Mutating an antibody Fv against an Spx/MgsR family regulator

How does a binder cover a surface where acids, bases and nonpolar side chains lie close together? Burying nonpolar groups tends to help, but burying a charge without a partner is costly. An antibody Fv meets this problem at a largely helical site on an Spx/MgsR family RNA polymerase-binding regulatory protein from a Gammaproteobacteria bacterium. Structures and binding outcomes alike are computer predictions, not measurements.

Target: MTKIYGIRSCDTCRKALAWLASHHIKYEFIDLRADGIDEGLVRRWQKVAGWETLLNKRSITWRKIPPFDREDLNADKACELILSFPTVMKRPVLDNGKQVILGFNGLSYDKLQLK

Starting Fv: VH: DVQLQESGPSLVKPSQTLSLTCSVTGDSRTRQKLSWIRKFPGNRLEYMGFVLPFLSPQYNPSLKSRISITRDTSKNQYYLDLNSVTTEDTATYYCANINVEYWGQGTLVTVSA VL: DIVLTQSPATLSVTPGNSVSLSCRASQSIDDELHWYQQKSHESPRLLIKYGSMLMSGIPSRFSGSGSGTDFTLSINSVETEDFGMYFCQQDFELPATFGGGTKLEIK

Computed backbone of the complex, before any changes:
Amino acid sequence: MTKIYGIRSCDTCRKALAWLASHHIKYEFIDLRADGIDEGLVRRWQKVAGWETLLNKRSITWRKIPPFDREDLNADKACELILSFPTVMKRPVLDNGKQVILGFNGLSYDKLQLK
Amino acid sequence: DVQLQESGPSLVKPSQTLSLTCSVTGDSRTRQKLSWIRKFPGNRLEYMGFVLPFLSPQYNPSLKSRISITRDTSKNQYYLDLNSVTTEDTATYYCANINVEYWGQGTLVTVSA
Amino acid sequence: DIVLTQSPATLSVTPGNSVSLSCRASQSIDDELHWYQQKSHESPRLLIKYGSMLMSGIPSRFSGSGSGTDFTLSINSVETEDFGMYFCQQDFELPATFGGGTKLEIK
């Protein structure tokens, strides 16, 4: 079952959902802020995609975090930041158990249809 | 389930330090992220600050020179110290998780000579 | 600081009727607006987070709408247990702030 983690009001998330719907891919949408993620899930995404690539350092949420907490980042700190401030993570995250895709790009989503 | 309970003195004299404890019980696997919030007479609420694991506490700028929030992970306790109190600090003090979903029962602290 | 202005300050309603409570932010806060209920001598209770996400255990007669600067809490067919104070809260920008509250009272 394809799961897509994001925020429904986010433009990039809406584009991803529209793409999935137009390609008849069944999905479960999970809001990042509704306790839909836990440490185990974040650690898996870090392992697949890299903890640095998960973080959206251009986000308003990133700017809310005190500067010294953003320095000397590592996988453990990144996980805690994401669990504390889910909107600091790139969104959406598509996870179908086989693939993990960060953000939305039609070319990257086209890979969901490969056999 | 997570449960939060405030404790501390109900009366503090002006110029003293108000010290409160928040005791957390329930699922200890969760990294606790704790906020302090106070409600003044007249129903005005003020977010005082929060603390996270592995990260520095963050304070409301209006309180920054007077406030300290600390934790003892071995006891699952969180502490609020507010220095140099005045009668304007009279309020009901609450601890809550960082998402402000679970609140303690609140403790009324009166600052009076 | 982001100022949240709640209106009306007091809302008198006969049980069974529906009401809407307003919260207006001094700047856009996307959907990072949360609604709380507080009855006398009780701790606040989170009703709705992120503008419209109803918390588990909250009756379905409560709903939230809005984004940006204008937010509404709606109570369809008010029940006697719904009387009390209602607060909105933003955590879009530090420090988090609360609105001044709306008192819902029996007409």

Numbering is sequential along each chain. Binder residues are marked heavy or light, and the rest belong to the target. Each variant is built on and compared with the running best, initially the starting Fv.

Variant 1 is heavy P53R, replacing a CDR-H2 proline that rests on target E80. Predicted engagement intensifies greatly, and this becomes the running best. The arginine forms a salt bridge with E39, and backbone hydrogen bonds link heavy 53 and 54 to E80. Both the charge and the release of proline's backbone constraint may contribute.

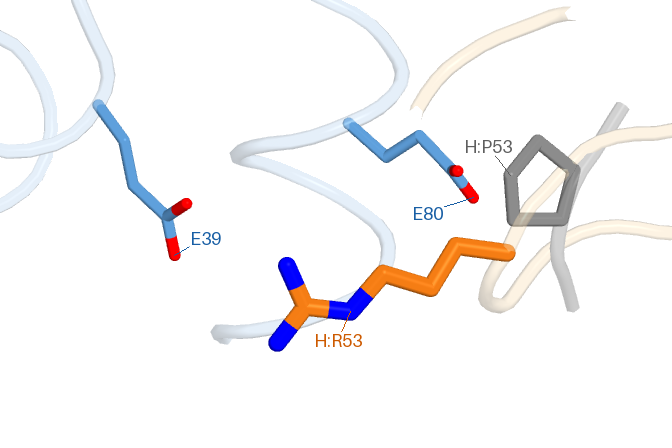
Heavy P53R near target E39 and E80, with the old side chain gray, the new one orange and target residues blue. Here and below, any dashes link polar atoms that lie close in one sampled model; a bond that most other predictions lack is treated as absent in the text.

Variant 2 is heavy K33N, at a CDR-H1 lysine now without a stable contact. The predicted effect on binding is unfavorable. Asparagine hydrogen-bonds to target S84, but heavy L52 and L55 lose contact with E80, which may outweigh that gain.

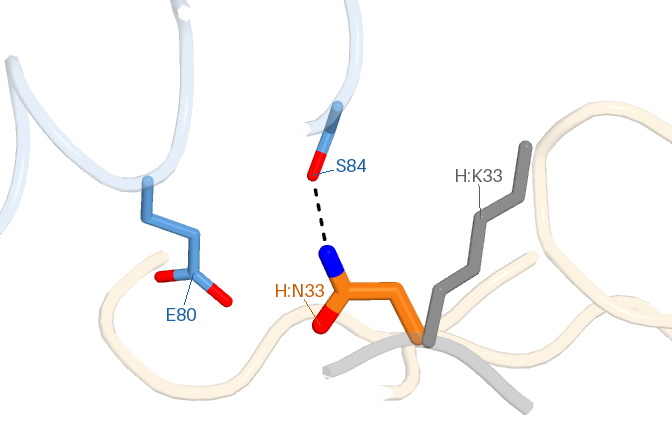
Heavy K33N near target E80 and S84.

Variant 3 combines heavy R53H, F54Q and S56K. The arginine pairs with target E39, the phenylalanine lies against D76, K77 and E80, and the serine hydrogen-bonds to D69. Grafting these on greatly loosens the modelled grip. No reliable pose emerges to show why.

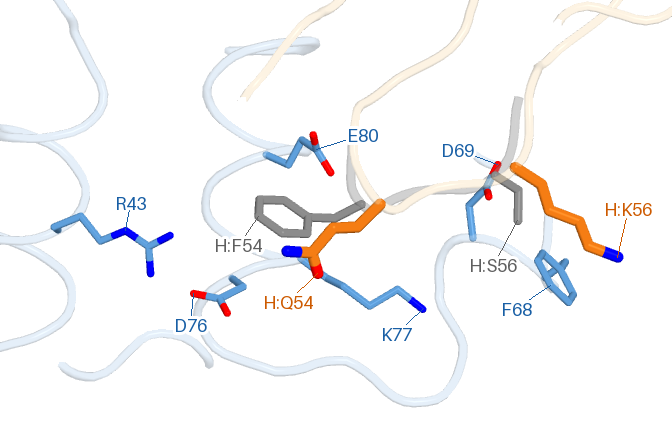
Heavy F54Q and S56K near target D69, D76, K77 and E80.

Variant 4 makes heavy R53L and F54I, at the same contacts, plus light K49S, whose framework lysine bonds to the backbone of target A34. Predicted engagement persists about unchanged, and the running best stays. Both heavy positions keep their backbone bonds to E80, isoleucine covers the phenylalanine's patch, and serine finds no partner. The E39 salt bridge seems dispensable in this combination.

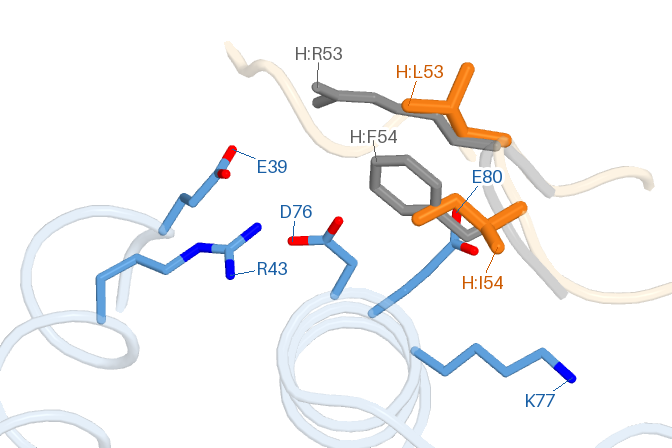
Heavy R53L and F54I near target E39, D76, K77 and E80.

Variant 5 combines heavy R29I, F54L and L55G. The arginine has no stable contact, the phenylalanine covers target D76, K77 and E80, and the leucine touches D69, K77, E80 and L81. The computed effect is strongly unfavorable. Without a dependable pose, lost leucine packing is only a plausible cause.

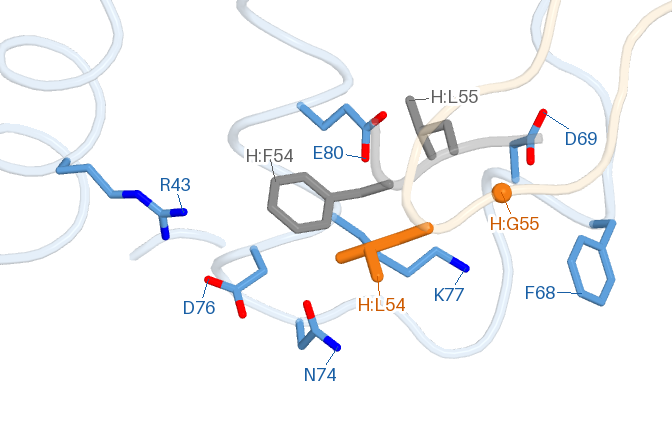
Heavy F54L and L55G near target D69, D76, K77 and E80.

Variant 6 joins heavy K33N to heavy I98Y, N99K and E101Q in CDR-H3. None of the old residues holds the target steadily. The modelled grip improves, and all four carry forward. In a shifted pose, asparagine hydrogen-bonds to E80, tyrosine lies on S84 and F85, lysine bonds to the S84 backbone, and glutamine stays free. Heavy R31 also pairs with E80. Since heavy K33N alone fares worse, the new CDR-H3 contacts probably matter.

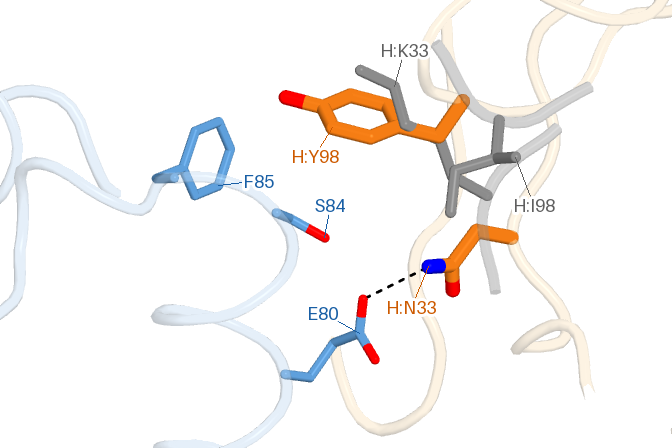
Heavy I98Y and K33N near target E80, S84 and F85.

Variant 7 is heavy F54S, where the ring now rests on target D76 and K77. Predicted engagement wanes sharply, and no convincing pose remains. Serine is probably too small and polar to cover the carbon portions of those residues.

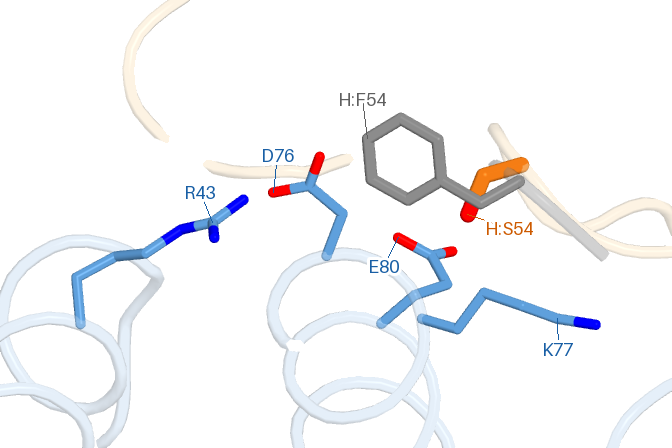
Heavy F54S near target D76, K77 and E80.

Variant 8 combines heavy R31H with light Y50E and M53H in CDR-L2. The arginine touches target E80 and L83, the tyrosine R33, and the methionine A34. The expected effect on binding is unfavorable. Neither histidine makes a lasting contact, though the new glutamate lies against R33. A new salt bridge from light E32 to R33 apparently cannot compensate.

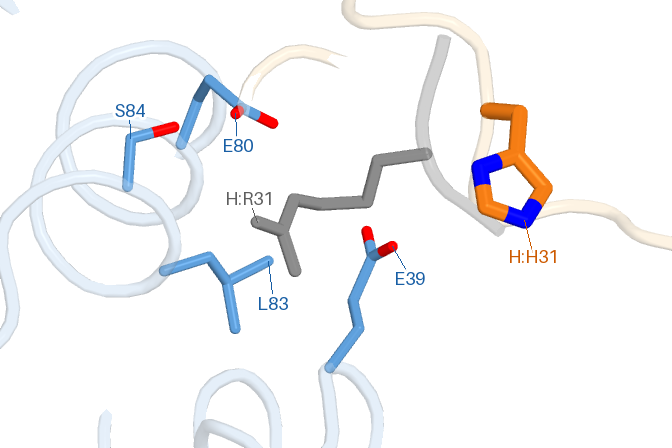
Heavy R31H near target E80 and L83.

Variant 9 makes heavy N33I, L55G and K99F, plus light D30G. The asparagine bonds to target E80, the leucine spans D69, K77, E80 and L81, the lysine holds S84, and the aspartate is free. The modelled grip loosens greatly. Isoleucine meets S84 and phenylalanine P86, but heavy G55 only grazes F68 and D69, and heavy R53 leaves E39 as the pose shifts. CDR-H2 may have lost its seat.

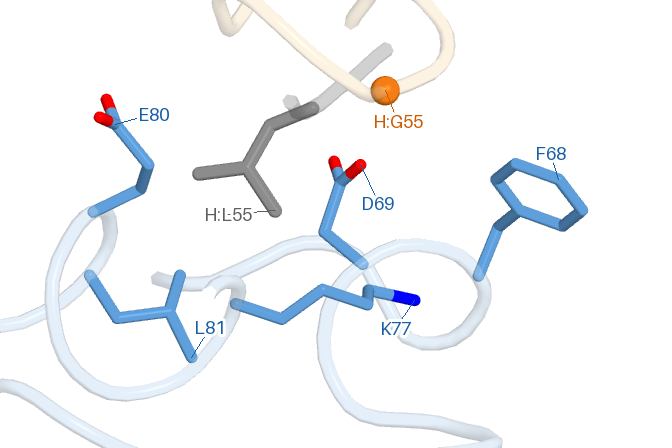
Heavy L55G near target D69, K77, E80 and L81.

Variant 10 is light E32D, at a CDR-L1 glutamate with no stable contact. Predicted engagement is about unchanged, and the mutation is not kept. Light F92 gains packing against target K64, but the shorter acid is also unpaired, which probably explains the indifference.

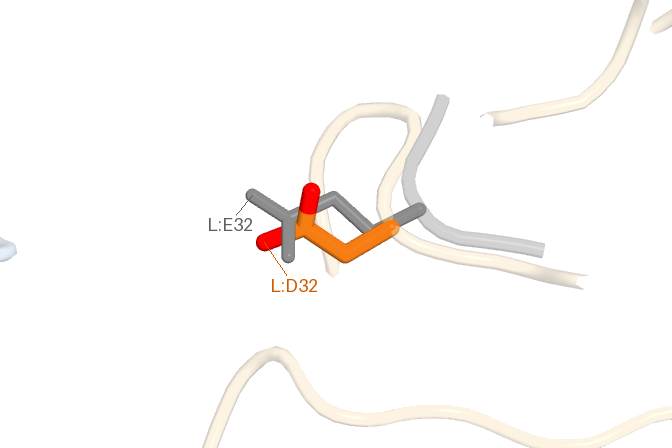
Light E32D, with no target residue close enough to draw.

Variant 11 combines heavy L52I with light D91S and E93D in CDR-L3. The leucine touches target E80, S84 and F85, the aspartate is free, and the glutamate brushes K64. The predicted effect is favorable, and all three enter the running best. Isoleucine keeps the leucine's partners, serine stays free, and light D93 forms a salt bridge with K64, while heavy Y98 leaves F85. The bridge is a plausible cause, though no variant isolates it.

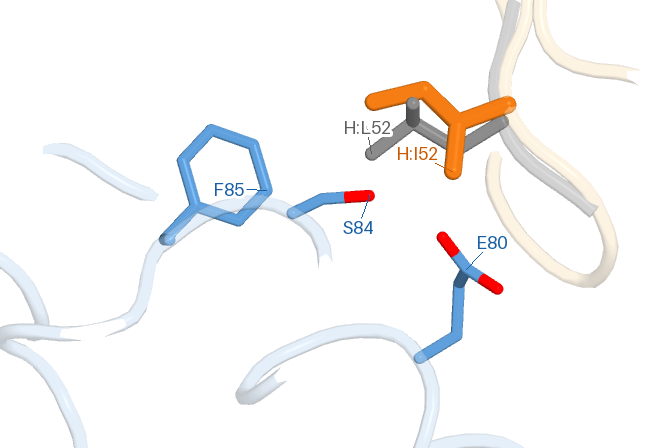
Heavy L52I near target E80, S84 and F85.

Variant 12 makes heavy F54S in this new background, where the ring still covers target D76 and K77. The modelled grip loosens greatly. Serine hydrogen-bonds to E80, but heavy R31 and N33 lose their bonds to that acid. Polar contacts seem a poor substitute for bulk here.

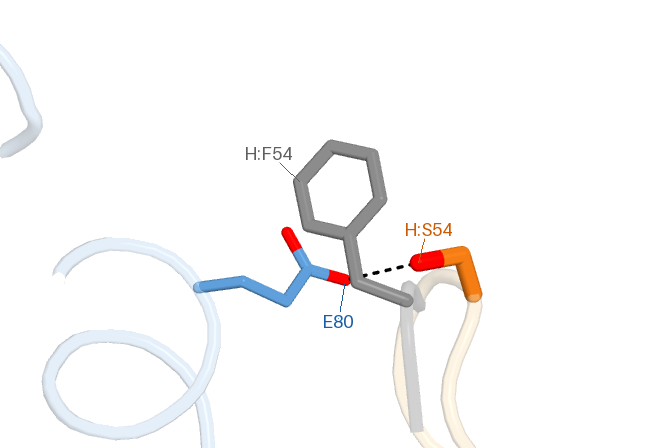
Heavy F54S near target E80, with the old binder laid onto the new pose.

Variant 13 makes heavy R31K and Q58L, plus light E32D. The arginine holds target E80 and L83, the glutamine touches P66, and the glutamate is free. Predicted engagement wanes. Leucine keeps P66 and aspartate skims R33, but lysine finds no steady partner, suggesting that charge alone cannot replace arginine's reach and broad guanidinium group.

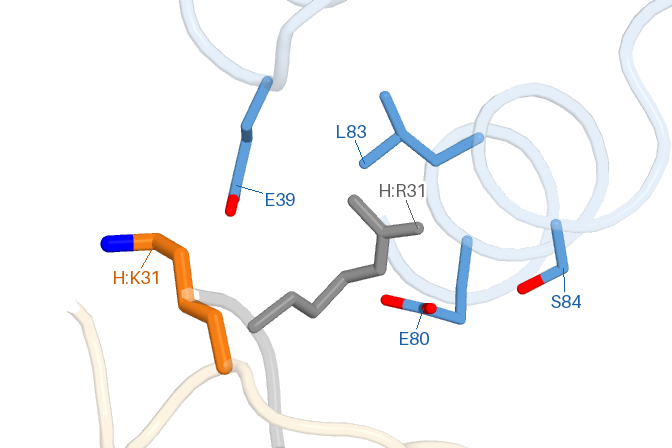
Heavy R31K near target E80 and L83.

Variant 14 combines heavy I52L, L55G, Q58N and K99N. The isoleucine covers target E80, S84 and F85, the leucine D69, E80 and L81, the glutamine P66, and the lysine bonds to the L83 backbone. The computed effect is strongly unfavorable. Heavy L52 meets D69 and F85, and the asparagines reach P66 and S84, but glycine makes only glancing contact. Heavy R31 loses its bridge to E80 and heavy R53 its bridge to E39, perhaps because glycine leaves the loop unsupported.

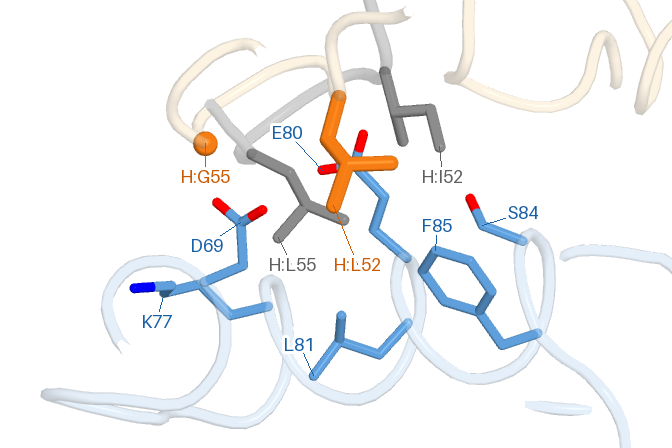
Heavy I52L and L55G near target D69, E80, L81 and F85.

Variant 15 combines heavy R31V, R53F and Q101E. Both arginines pair with target E80, the second also with E39, and the glutamine grazes D35. The modelled grip loosens. Phenylalanine rests on E80, while valine and glutamate are unengaged. Heavy R29 picks up E39, but E80 loses two positive partners, a likely cost.

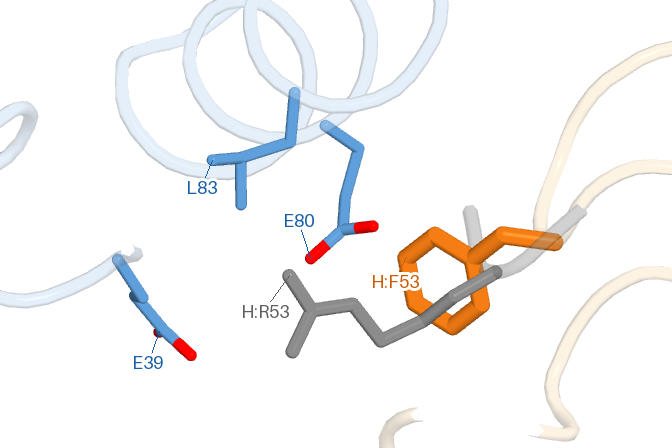
Heavy R53F near target E39, E80 and L83.

Variant 16 combines heavy L34W, F54S and Q58F. The leucine has no stable contact, the phenylalanine covers target D76 and K77, and the glutamine touches P66. Predicted engagement wanes sharply. Serine scarcely reaches E80, and neither new aromatic settles on the target. Heavy F54S could account for this by itself.

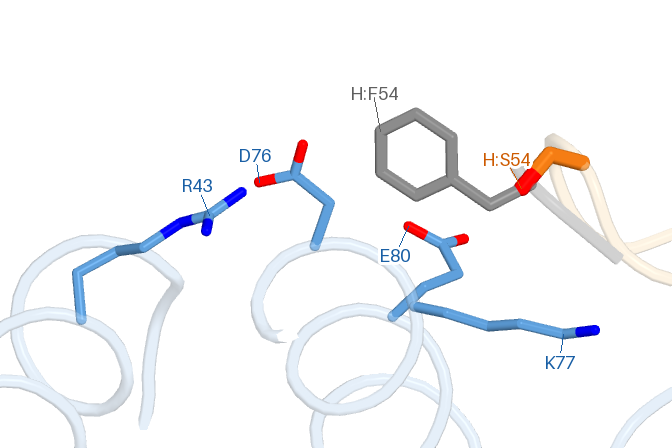
Heavy F54S beside target R43, D76, K77 and E80.

Variant 17 is heavy I52Y, where isoleucine sits against target E80, S84 and F85. The expected effect on binding is unfavorable. Tyrosine keeps E80 and F85, and its loop gains backbone bonds to E80, but heavy R31 and R53 lose their salt bridges to it. The larger ring may displace its neighbours.

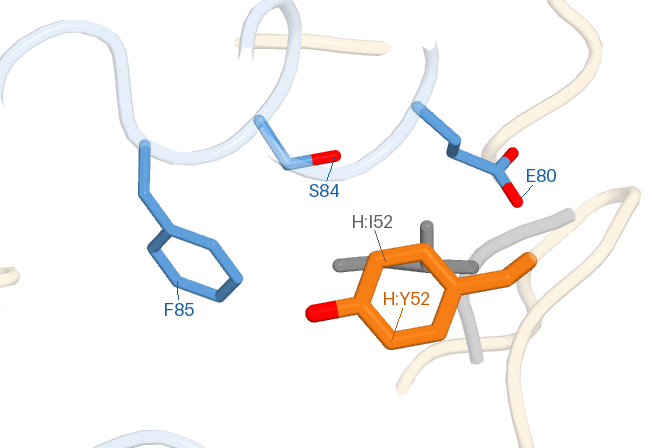
Heavy I52Y near target E80, S84 and F85.

Variant 18 combines heavy R31N, N33G, R53N and Y98R. The first three old residues all bond to target E80, and the tyrosine holds S84. The modelled grip loosens. Heavy N53 hydrogen-bonds to E80 and heavy R98 contacts S84 and F85, but heavy N31 and G33 are unengaged. The thinner network around E80 is a likely reason.

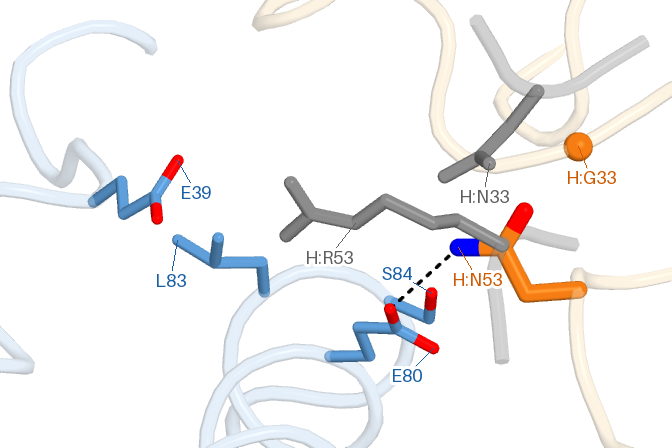
Heavy R53N and N33G near target E39, E80 and S84.

The overall best is variant 11, carrying heavy K33N, L52I, P53R, I98Y, N99K and E101Q with light D91S and E93D. It is predicted to bind far better than the starting Fv, with moderate confidence in its interface.

Final Fv: VH: DVQLQESGPSLVKPSQTLSLTCSVTGDSRTRQNLSWIRKFPGNRLEYMGFVIRFLSPQYNPSLKSRISITRDTSKNQYYLDLNSVTTEDTATYYCANYKVQYWGQGTLVTVSA VL: DIVLTQSPATLSVTPGNSVSLSCRASQSIDDELHWYQQKSHESPRLLIKYGSMLMSGIPSRFSGSGSGTDFTLSINSVETEDFGMYFCQQSFDLPATFGGGTKLEIK

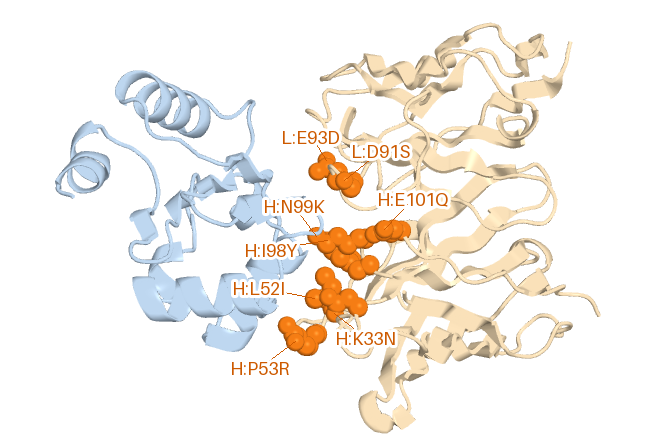
The final complex, with the target pale blue, the binder pale orange and side chains that differ from the start as orange spheres.

The predictions favor surrounding target E80 with positive charge and hydrogen-bond donors: arginine at heavy 31, asparagine at heavy 33 when accompanied by the CDR-H3 mutations, and arginine at heavy 53, which also reaches E39, though leucine is tolerated there in one combination. Beside these they favor nonpolar packing, with isoleucine or leucine at heavy 52, phenylalanine or possibly isoleucine at heavy 54, and leucine at heavy 55. Heavy Y98 and K99 bond to the target backbone at S84 and L83, heavy S56 bonds to D69, and light D31 and D93 pair with target R33 and K64.

The predictions argue against serine at heavy 54 and tyrosine at heavy 52, each tried alone. Glycine at heavy 55 and replacements for heavy R31, even lysine, also look worth avoiding, although that evidence comes only from combined mutations.